# A minibinder against a bacterial NifU N-terminal domain protein

The starting design was a 69-residue minibinder that laid its second and third helices against a bacterial NIF system FeS cluster assembly NifU N-terminal domain-containing protein.

Target: MDLYAEQIIDLSKNPLNRGALANASFTHSGVNTTCGDHVRLYVLVKGGKVKEAMWEGDGCAISIAAASVLTEEMRGKKVEDLGGIKKEDLFEWLGIDHLGPARVKCVTLCLETLQLGLTQEPNL

Starting binder: SEREIRRLLEELRRRIESVGRKYPGDKDIIMVMLMFPELEEKAKKSARAFKIGRRFLLRQLDEIEKKNQ

The two are predicted to dock like this:
């Protein structure tokens, strides 16, 4: 029995923070050409902190779980601290010990999308 | 904190035991009981992993109670 495998399945069926955000401070999209997963992030920043983080997209269970957990972790953080979130944090939060290269891209798509969005919005 | 995580683990343990006494034939509570030690081990390594796993087990307990009403 693997708790973290079961919670990934649950998160894929009951995702967190899924949806659009009309008044987002920035949005950014990403596509994983290896597995066809896509994500669009919506981030609302107030007073230098993430007030809301939402996402839309489609993909495998792992990518949906990662987007759910990433956006949940972002809430309440200072925007300047978002760059400190690493792929190893996602692996730890989801209980992933190792993945093949294609699956690594599925897990990290949402984080890479966030990182690119942050470089394009330097005055958040 | 470690103290807060320990308290929440004991709270969850008690709820698991209570639901198990209420619905002893339910196979899903057996799975929750088997997963609880894994949550205890992850709690030692990461507060975030603990929160995610706890949310999952609480959701399973809620579903067990709903389906047996």
């Amino acid at each position: 029995m693997d708790l973290y495998a079961e919670q990934i399945i649950d998160l894929s069926k009951n995702p967190l923070n899924r949806g659009a955000l009309a008044n987002a401070s920035f949005t950014h999209s990403g596509v994983n050409t290896t597995c066809g997963d896509h994500v669009r992030l919506y981030v609302l920043v107030k007073g230098g902190k993430v007030k809301e983080a939402m996402w839309e997209g489609d993909g495998c269970a792992i990518s949906i779980a990662a987007a759910s957990v990433l956006t949940e972790e972002m809430r309440g953080k200072k925007v300047e601290d978002l760059g400190g979130i690493k792929k190893e944090d996602l692996f730890e939060w989801l209980g992933i010990d190792h993945l093949g290269p294609a699956r690594v891209k599925c897990v990290t798509l949402c984080l890479e999308t966030l990182q690119l969005g942050l470089t394009q919005e330097p005055n958040l | 904190s470690e103290r807060e995580i320990r308290r929440l683990l004991e709270e969850l343990r008690r709820r698991i035991e209570s639901v198990g006494r209420k619905y002893p034939g339910d196979k899903d509570i057996i799975m929750v009981m088997l997963m609880f030690p894994e949550l205890e081990e992850k709690a030692k390594k990461s507060a975030r992993a603990f929160k995610i796993g706890r949310r999952f087990l609480l959701r399973q307990l809620d579903e067990i109670e709903k389906k047996n009403q």

Binder helix 2 covered the target's N-terminus, with Met35, Glu38 and Leu39 around target Leu3. Helix 3 set Phe56 and Arg59 along the target's first helix, while Arg48 and Ile52 reached a patch formed by target Val69, Glu73 and Trp93.

All structures and binding outcomes here were computed, and none was measured in an experiment. Each design was made by mutating the template, the best binder up to that point.

## Helix 2 at the target's N-terminus

Glu38Gln improved predicted binding and became the template. The glutamate had sat close to target Asp2, a like charge. Glutamine kept the packing and backbone hydrogen bond with target Leu3 and added a bond to the backbone of target Met1, so it probably helped by both relieving repulsion and bonding more fully.

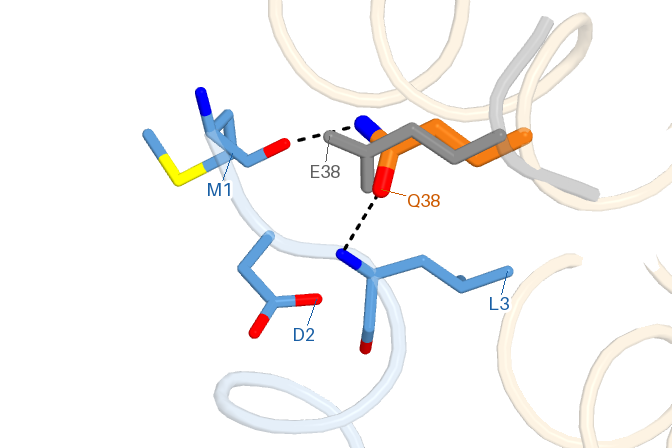
Glu38Gln beside target Met1, Asp2 and Leu3, with the old side chain gray, the new one orange and target residues blue. Throughout, dashed lines are the polar contacts of just the one model drawn; only those that persist from model to model count as bonds in the text.

With Gln38Met, predicted affinity fell sharply. The binder could no longer be placed reliably. A methionine side chain cannot replace the amide's hydrogen bonds to the target backbone, which this template may have depended on.

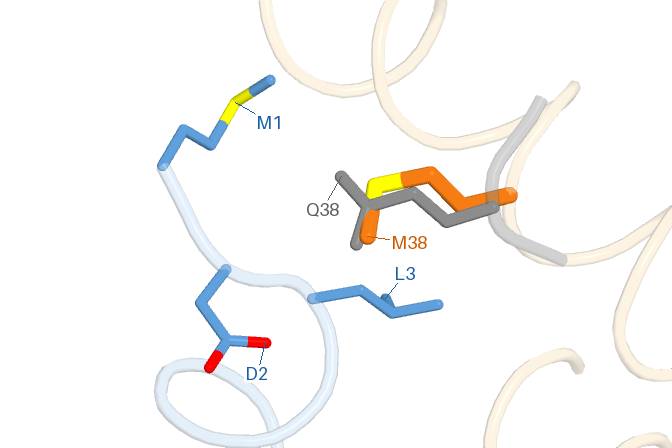
Gln38Met next to target Met1, Asp2 and Leu3.

## Helix 3 near target Asp10 and Asn14

Arg59Lys + Gln60Tyr gave weaker predicted binding. Lysine preserved the salt bridge to target Asp10 but lost arginine's contact with target Asn14. Gln60 had only grazed the target, and tyrosine found no lasting partner. Binder Met35 and Ser46 also lost contacts, and the cost could not be assigned to either mutation.

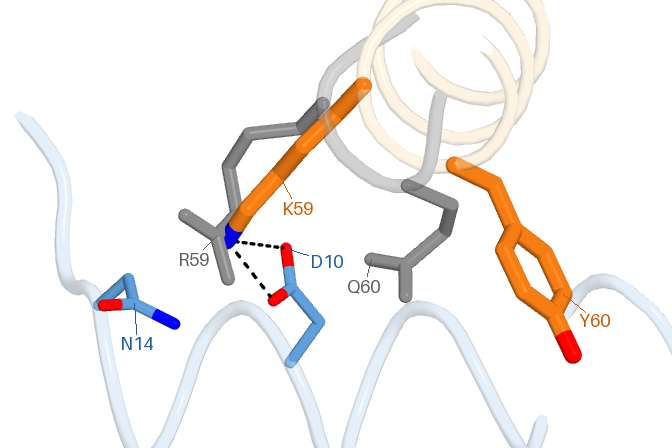
Arg59Lys + Gln60Tyr with target Asp10 and Asn14.

The modelled interface deteriorated badly with Lys42Trp + Arg59Glu, and no dependable pose emerged. On helix 2, Lys42 had rested against target Tyr4, where tryptophan may have been too bulky, while Glu59 would have faced target Asp10 with a like charge. Either could have contributed.

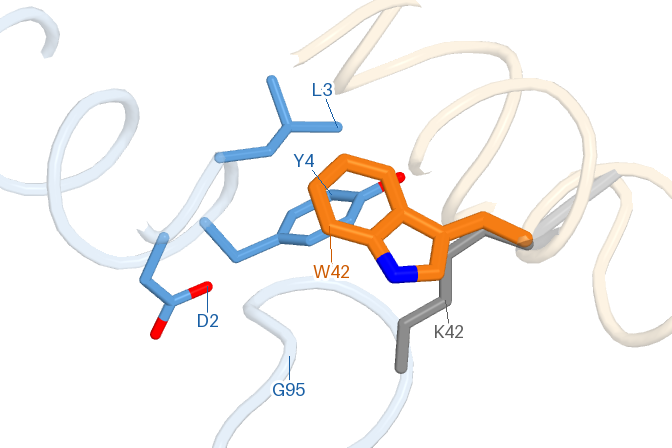
Lys42Trp laid onto the template's pose, near target Asp2, Leu3, Tyr4 and Gly95.

Arg59Gly reduced predicted binding. The pose was uncertain here too, but glycine has no side chain to reach target Asp10 or Asn14, and its flexibility may also have loosened helix 3.

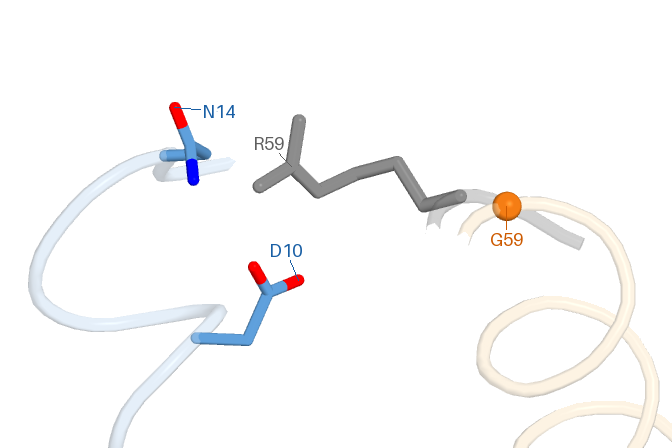
Arg59Gly opposite target Asp10 and Asn14.

## The patch around target Val69 and Trp93

Arg48Ile made predicted binding much stronger and was carried forward. Near the start of helix 3, isoleucine gave up a salt bridge to target Glu73 but still lay against that residue and target Trp93, and now touched target Glu72. A compact hydrophobic group plausibly suited the indole and the glutamates' methylenes better. Contacts shifted elsewhere too: binder Lys42 gained target Leu3 and Gln7, and binder Lys51 reached target Glu72, while binder Ser46 left target Glu92.

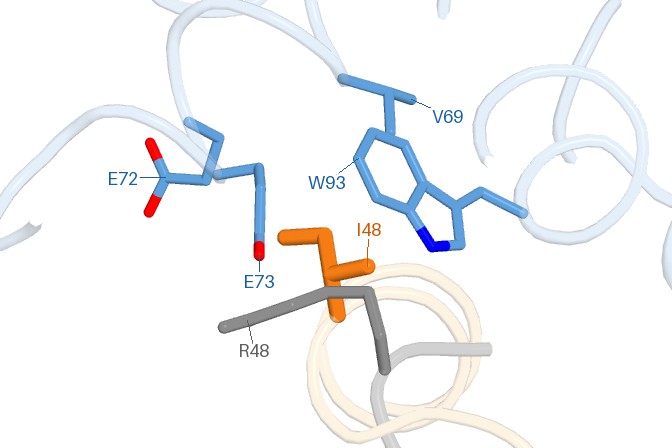
Arg48Ile among target Val69, Glu72, Glu73 and Trp93.

Predicted affinity fell with Ile52Leu, one helical turn along. Both isomers touched target Gln7 and Val69, but only isoleucine reached target Leu11, suggesting that the position of the branch mattered to the fit.

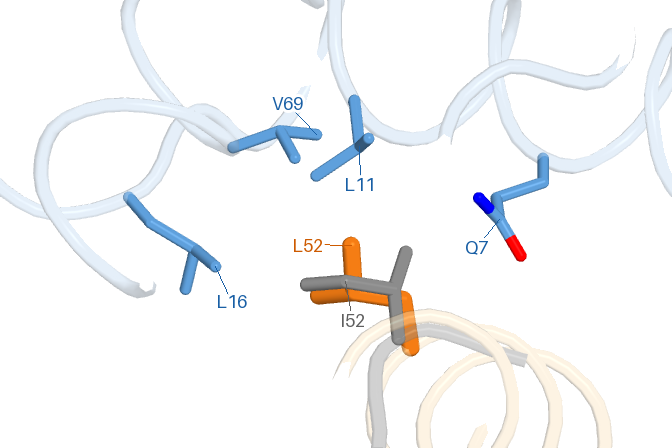
Ile52Leu with target Gln7, Leu11, Leu16 and Val69.

## The backbone of target Met1 and Leu3

Gln38Ser weakened predicted binding. Serine still touched target Leu3 but made neither of glutamine's backbone hydrogen bonds, and binder Leu39 lost its own contact with that leucine. Although polar, serine was presumably too short to span the gap.

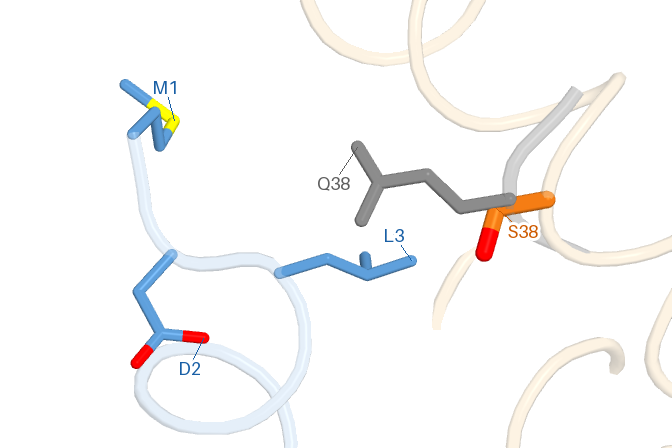
Gln38Ser beside target Met1, Asp2 and Leu3.

## The central face of helix 3

For Ile52Lys + Arg55Val, predicted binding was far weaker. Lys52 traded target Gln7 and Leu11 for target Trp93 and a salt bridge to target Glu73. Arg55 had paired with target Asp10, hydrogen-bonded to the backbone of target Asn14 and leaned on target Leu16; valine did none of this. The new salt bridge apparently could not offset the combined losses.

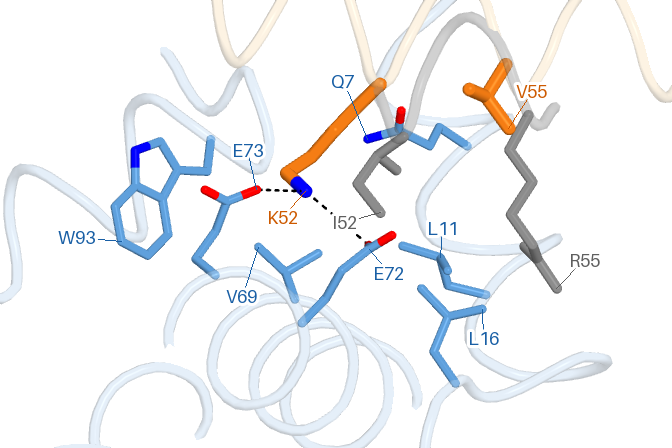
Ile52Lys + Arg55Val amid target Gln7, Leu11, Leu16, Val69, Glu73 and Trp93.

Arg55Thr lowered predicted affinity. Threonine made no consistent contact with the target, and binder Arg59 lost its hydrogen bond to target Asn14 as well, hinting that the two arginines worked together.

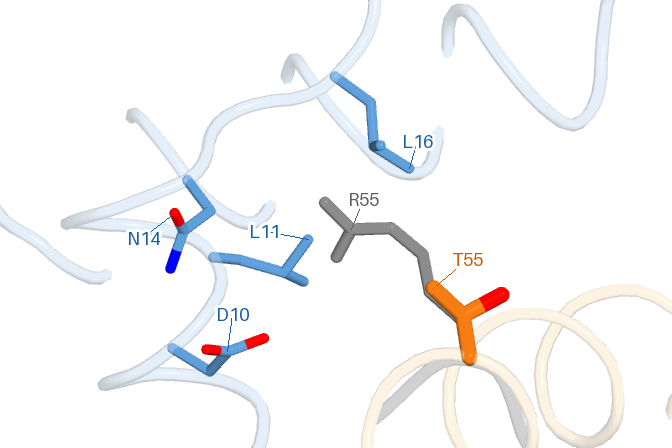
Arg55Thr facing target Asp10, Leu11, Asn14 and Leu16.

Phe56Tyr left predicted binding essentially unchanged. Either ring lay across target Leu3, Glu6, Gln7 and Asp10, and the added hydroxyl gained no hydrogen bond. The ring itself seemed to do the work.

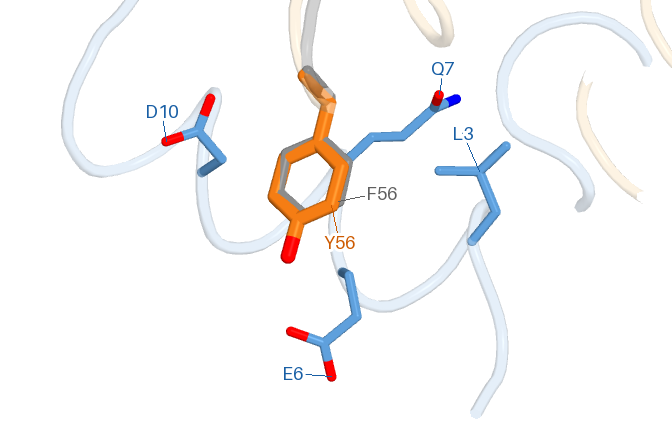
Phe56Tyr against target Leu3, Glu6, Gln7 and Asp10.

Lys51Arg + Phe56Arg greatly reduced predicted binding, leaving no trustworthy pose. Lys51 had formed a salt bridge with target Glu72, which arginine could in principle retain. Losing the central aromatic ring was therefore the likelier cause, although the pair did not separate the two effects.

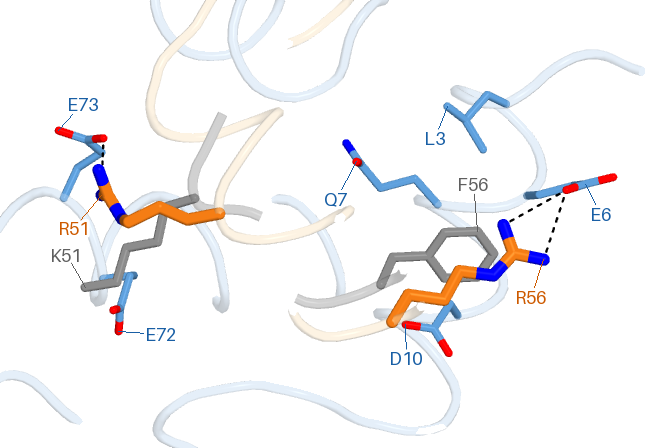
Lys51Arg + Phe56Arg with target Leu3, Glu6, Gln7, Asp10, Glu72 and Glu73.

With Arg55Val alone, predicted binding was weaker. Like threonine, valine lost hold of target Asp10, Asn14 and Leu16 and cost binder Arg59 a hydrogen bond. Polar or not, a short branched residue seemed unable to stand in for arginine. The drop was smaller than with Ile52Lys + Arg55Val, implying that Lys52 had added to that loss.

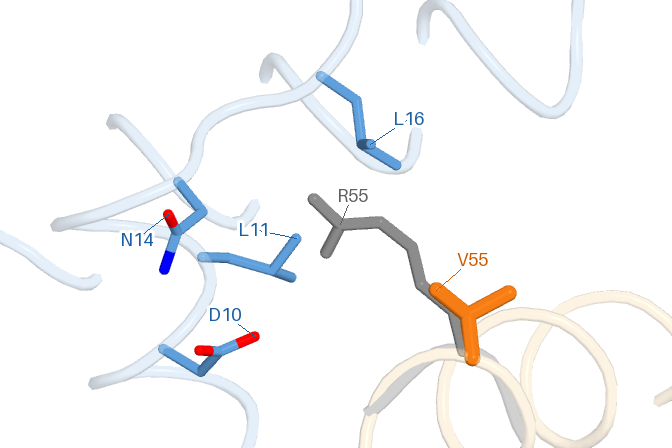
Arg55Val near target Asp10, Leu11, Asn14 and Leu16.

Predicted affinity dropped steeply with Ile48His + Arg55Lys. Histidine stayed on target Trp93 and hydrogen-bonded to target Glu73, but left target Glu72. Lys55 paired with that glutamate instead of target Asp10, giving up all of arginine's contacts. Keeping the charge thus did not keep the interaction, though neither mutation could be blamed alone.

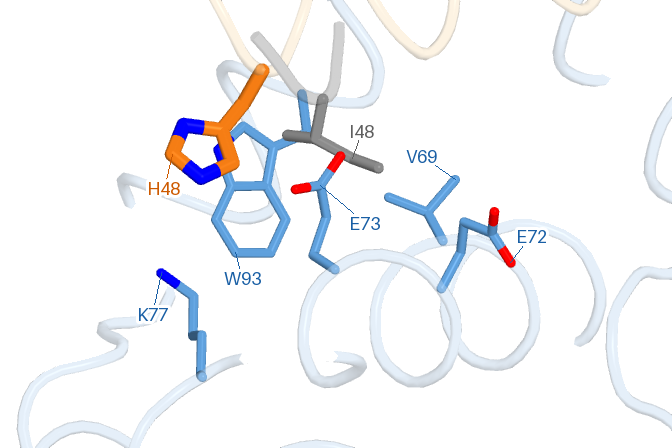
Ile48His among target Val69, Glu72, Glu73, Lys77 and Trp93.

## Along the target's first helix

Leu39Ile made little difference to predicted binding, so the template kept leucine. On helix 2, isoleucine lost target Leu3 and only brushed target Gln7, and binder Gln38 lost both its bonds to the target backbone. New contacts from binder Met35 to target Gln7 and from binder Lys42 to the backbone of target Glu92 may have compensated.

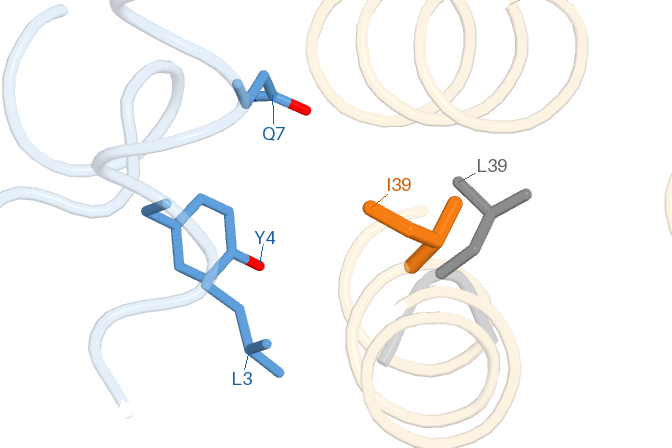
Leu39Ile beside target Leu3, Tyr4 and Gln7.

The modelled interface deteriorated with Arg59His. Arginine had made a salt bridge to target Asp10 and a hydrogen bond to target Asn14, whereas histidine scarcely reached the aspartate. Being shorter and mostly neutral, it was probably a poor match for this acidic site.

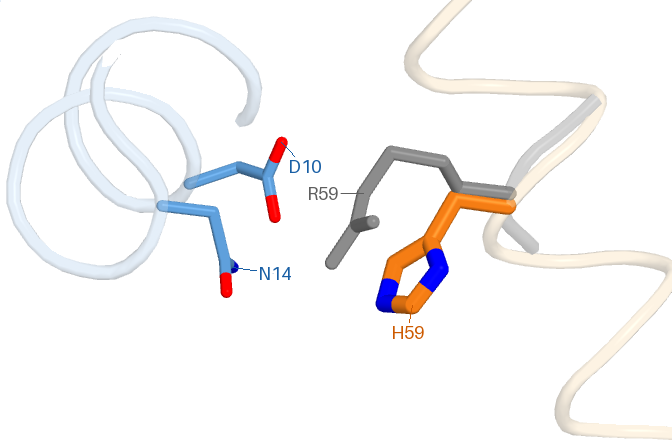
Arg59His opposite target Asp10 and Asn14.

## Across both binder helices

Gln38Met + Ile52Tyr raised predicted affinity, and both mutations entered the template. Met38 exchanged the backbone hydrogen bonds for packing against target Asp2 and Leu3. Tyr52 left target Gln7 and Leu11 to lie across target Val69, Glu72 and Glu73, hydrogen-bonding to the last. Binder Ser46 bonded to target Glu92 again, and the backbone of binder Ala49 to target Tyr4, but those shifts had also appeared in weaker designs.

Gln38Met alone had been very costly before Ile48 was present. Tyrosine may have outweighed that cost, or methionine may have fitted the altered interface better; no design tested Ile52Tyr by itself.

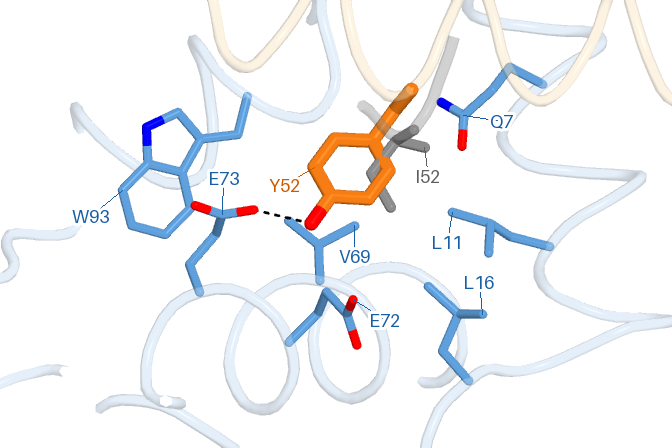
Ile52Tyr with target Gln7, Leu11, Val69, Glu72, Glu73 and Trp93.

Phe56Asp made predicted binding much weaker. No reliable pose was found, but the mutation removed the ring from the middle of helix 3 and would have put a carboxylate near target Glu6 and Asp10, probably adding repulsion to lost packing.

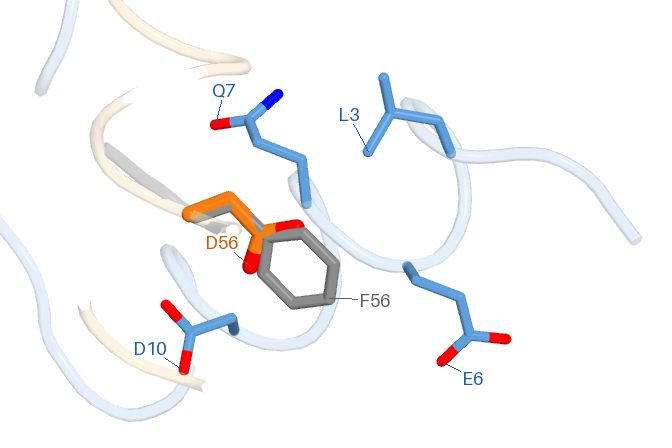
Phe56Asp laid onto the template's pose, against target Leu3, Glu6, Gln7 and Asp10.

Predicted binding was reduced by Met35Arg on helix 2. Arginine kept target Leu3 and gained a salt bridge to target Glu6, but let go of target Met1. Binder Met38, Leu39 and Lys42 also lost contacts with target Asp2, Leu3 and Tyr4, respectively. That packing seemed to be worth more than the added charge pair.

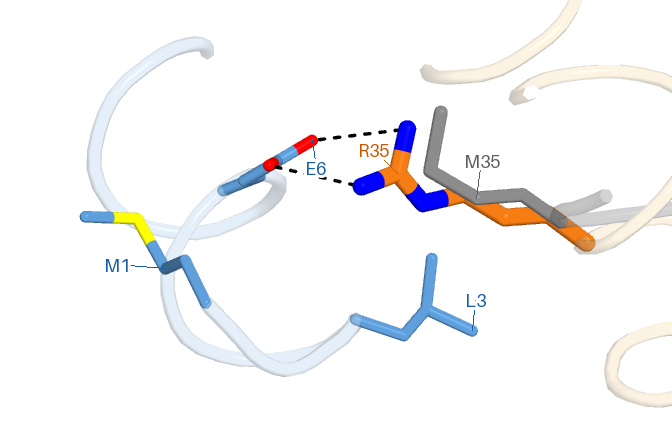
Met35Arg near target Met1, Leu3 and Glu6.

## The whole interface

The best design was the one made by Gln38Met + Ile52Tyr. It differed from the start by Glu38Met + Arg48Ile + Ile52Tyr, had far stronger predicted binding, and was modelled with confidence.

Final binder: SEREIRRLLEELRRRIESVGRKYPGDKDIIMVMLMFPMLEEKAKKSAIAFKYGRRFLLRQLDEIEKKNQ

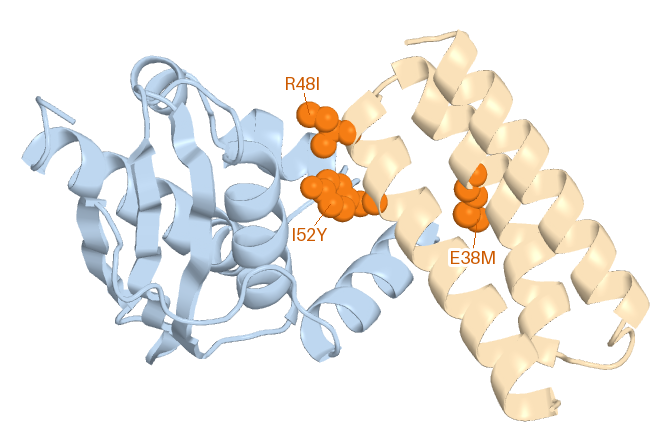
The final complex, with the target pale blue, the binder pale orange and side chains that differ from the start as orange spheres.

The predictions favored a binder with an aromatic ring at position 56, phenylalanine or tyrosine, on the target's first helix, and arginines at 55 and 59 to reach target Asp10 and Asn14. They preferred hydrophobic isoleucine at 48 against target Trp93 and methionine at 35 against target Met1 and Leu3, and accepted leucine or isoleucine at 39. Positions 38 and 52 were best read together: glutamine with isoleucine did well, and methionine with tyrosine did better.

They disfavored acidic binder residues facing target Asp2, Glu6 or Asp10, shorter replacements for the two arginines, and salt bridges gained at the expense of packing. Acidic as this target is, positive charge appeared to help only where the side chain also fitted.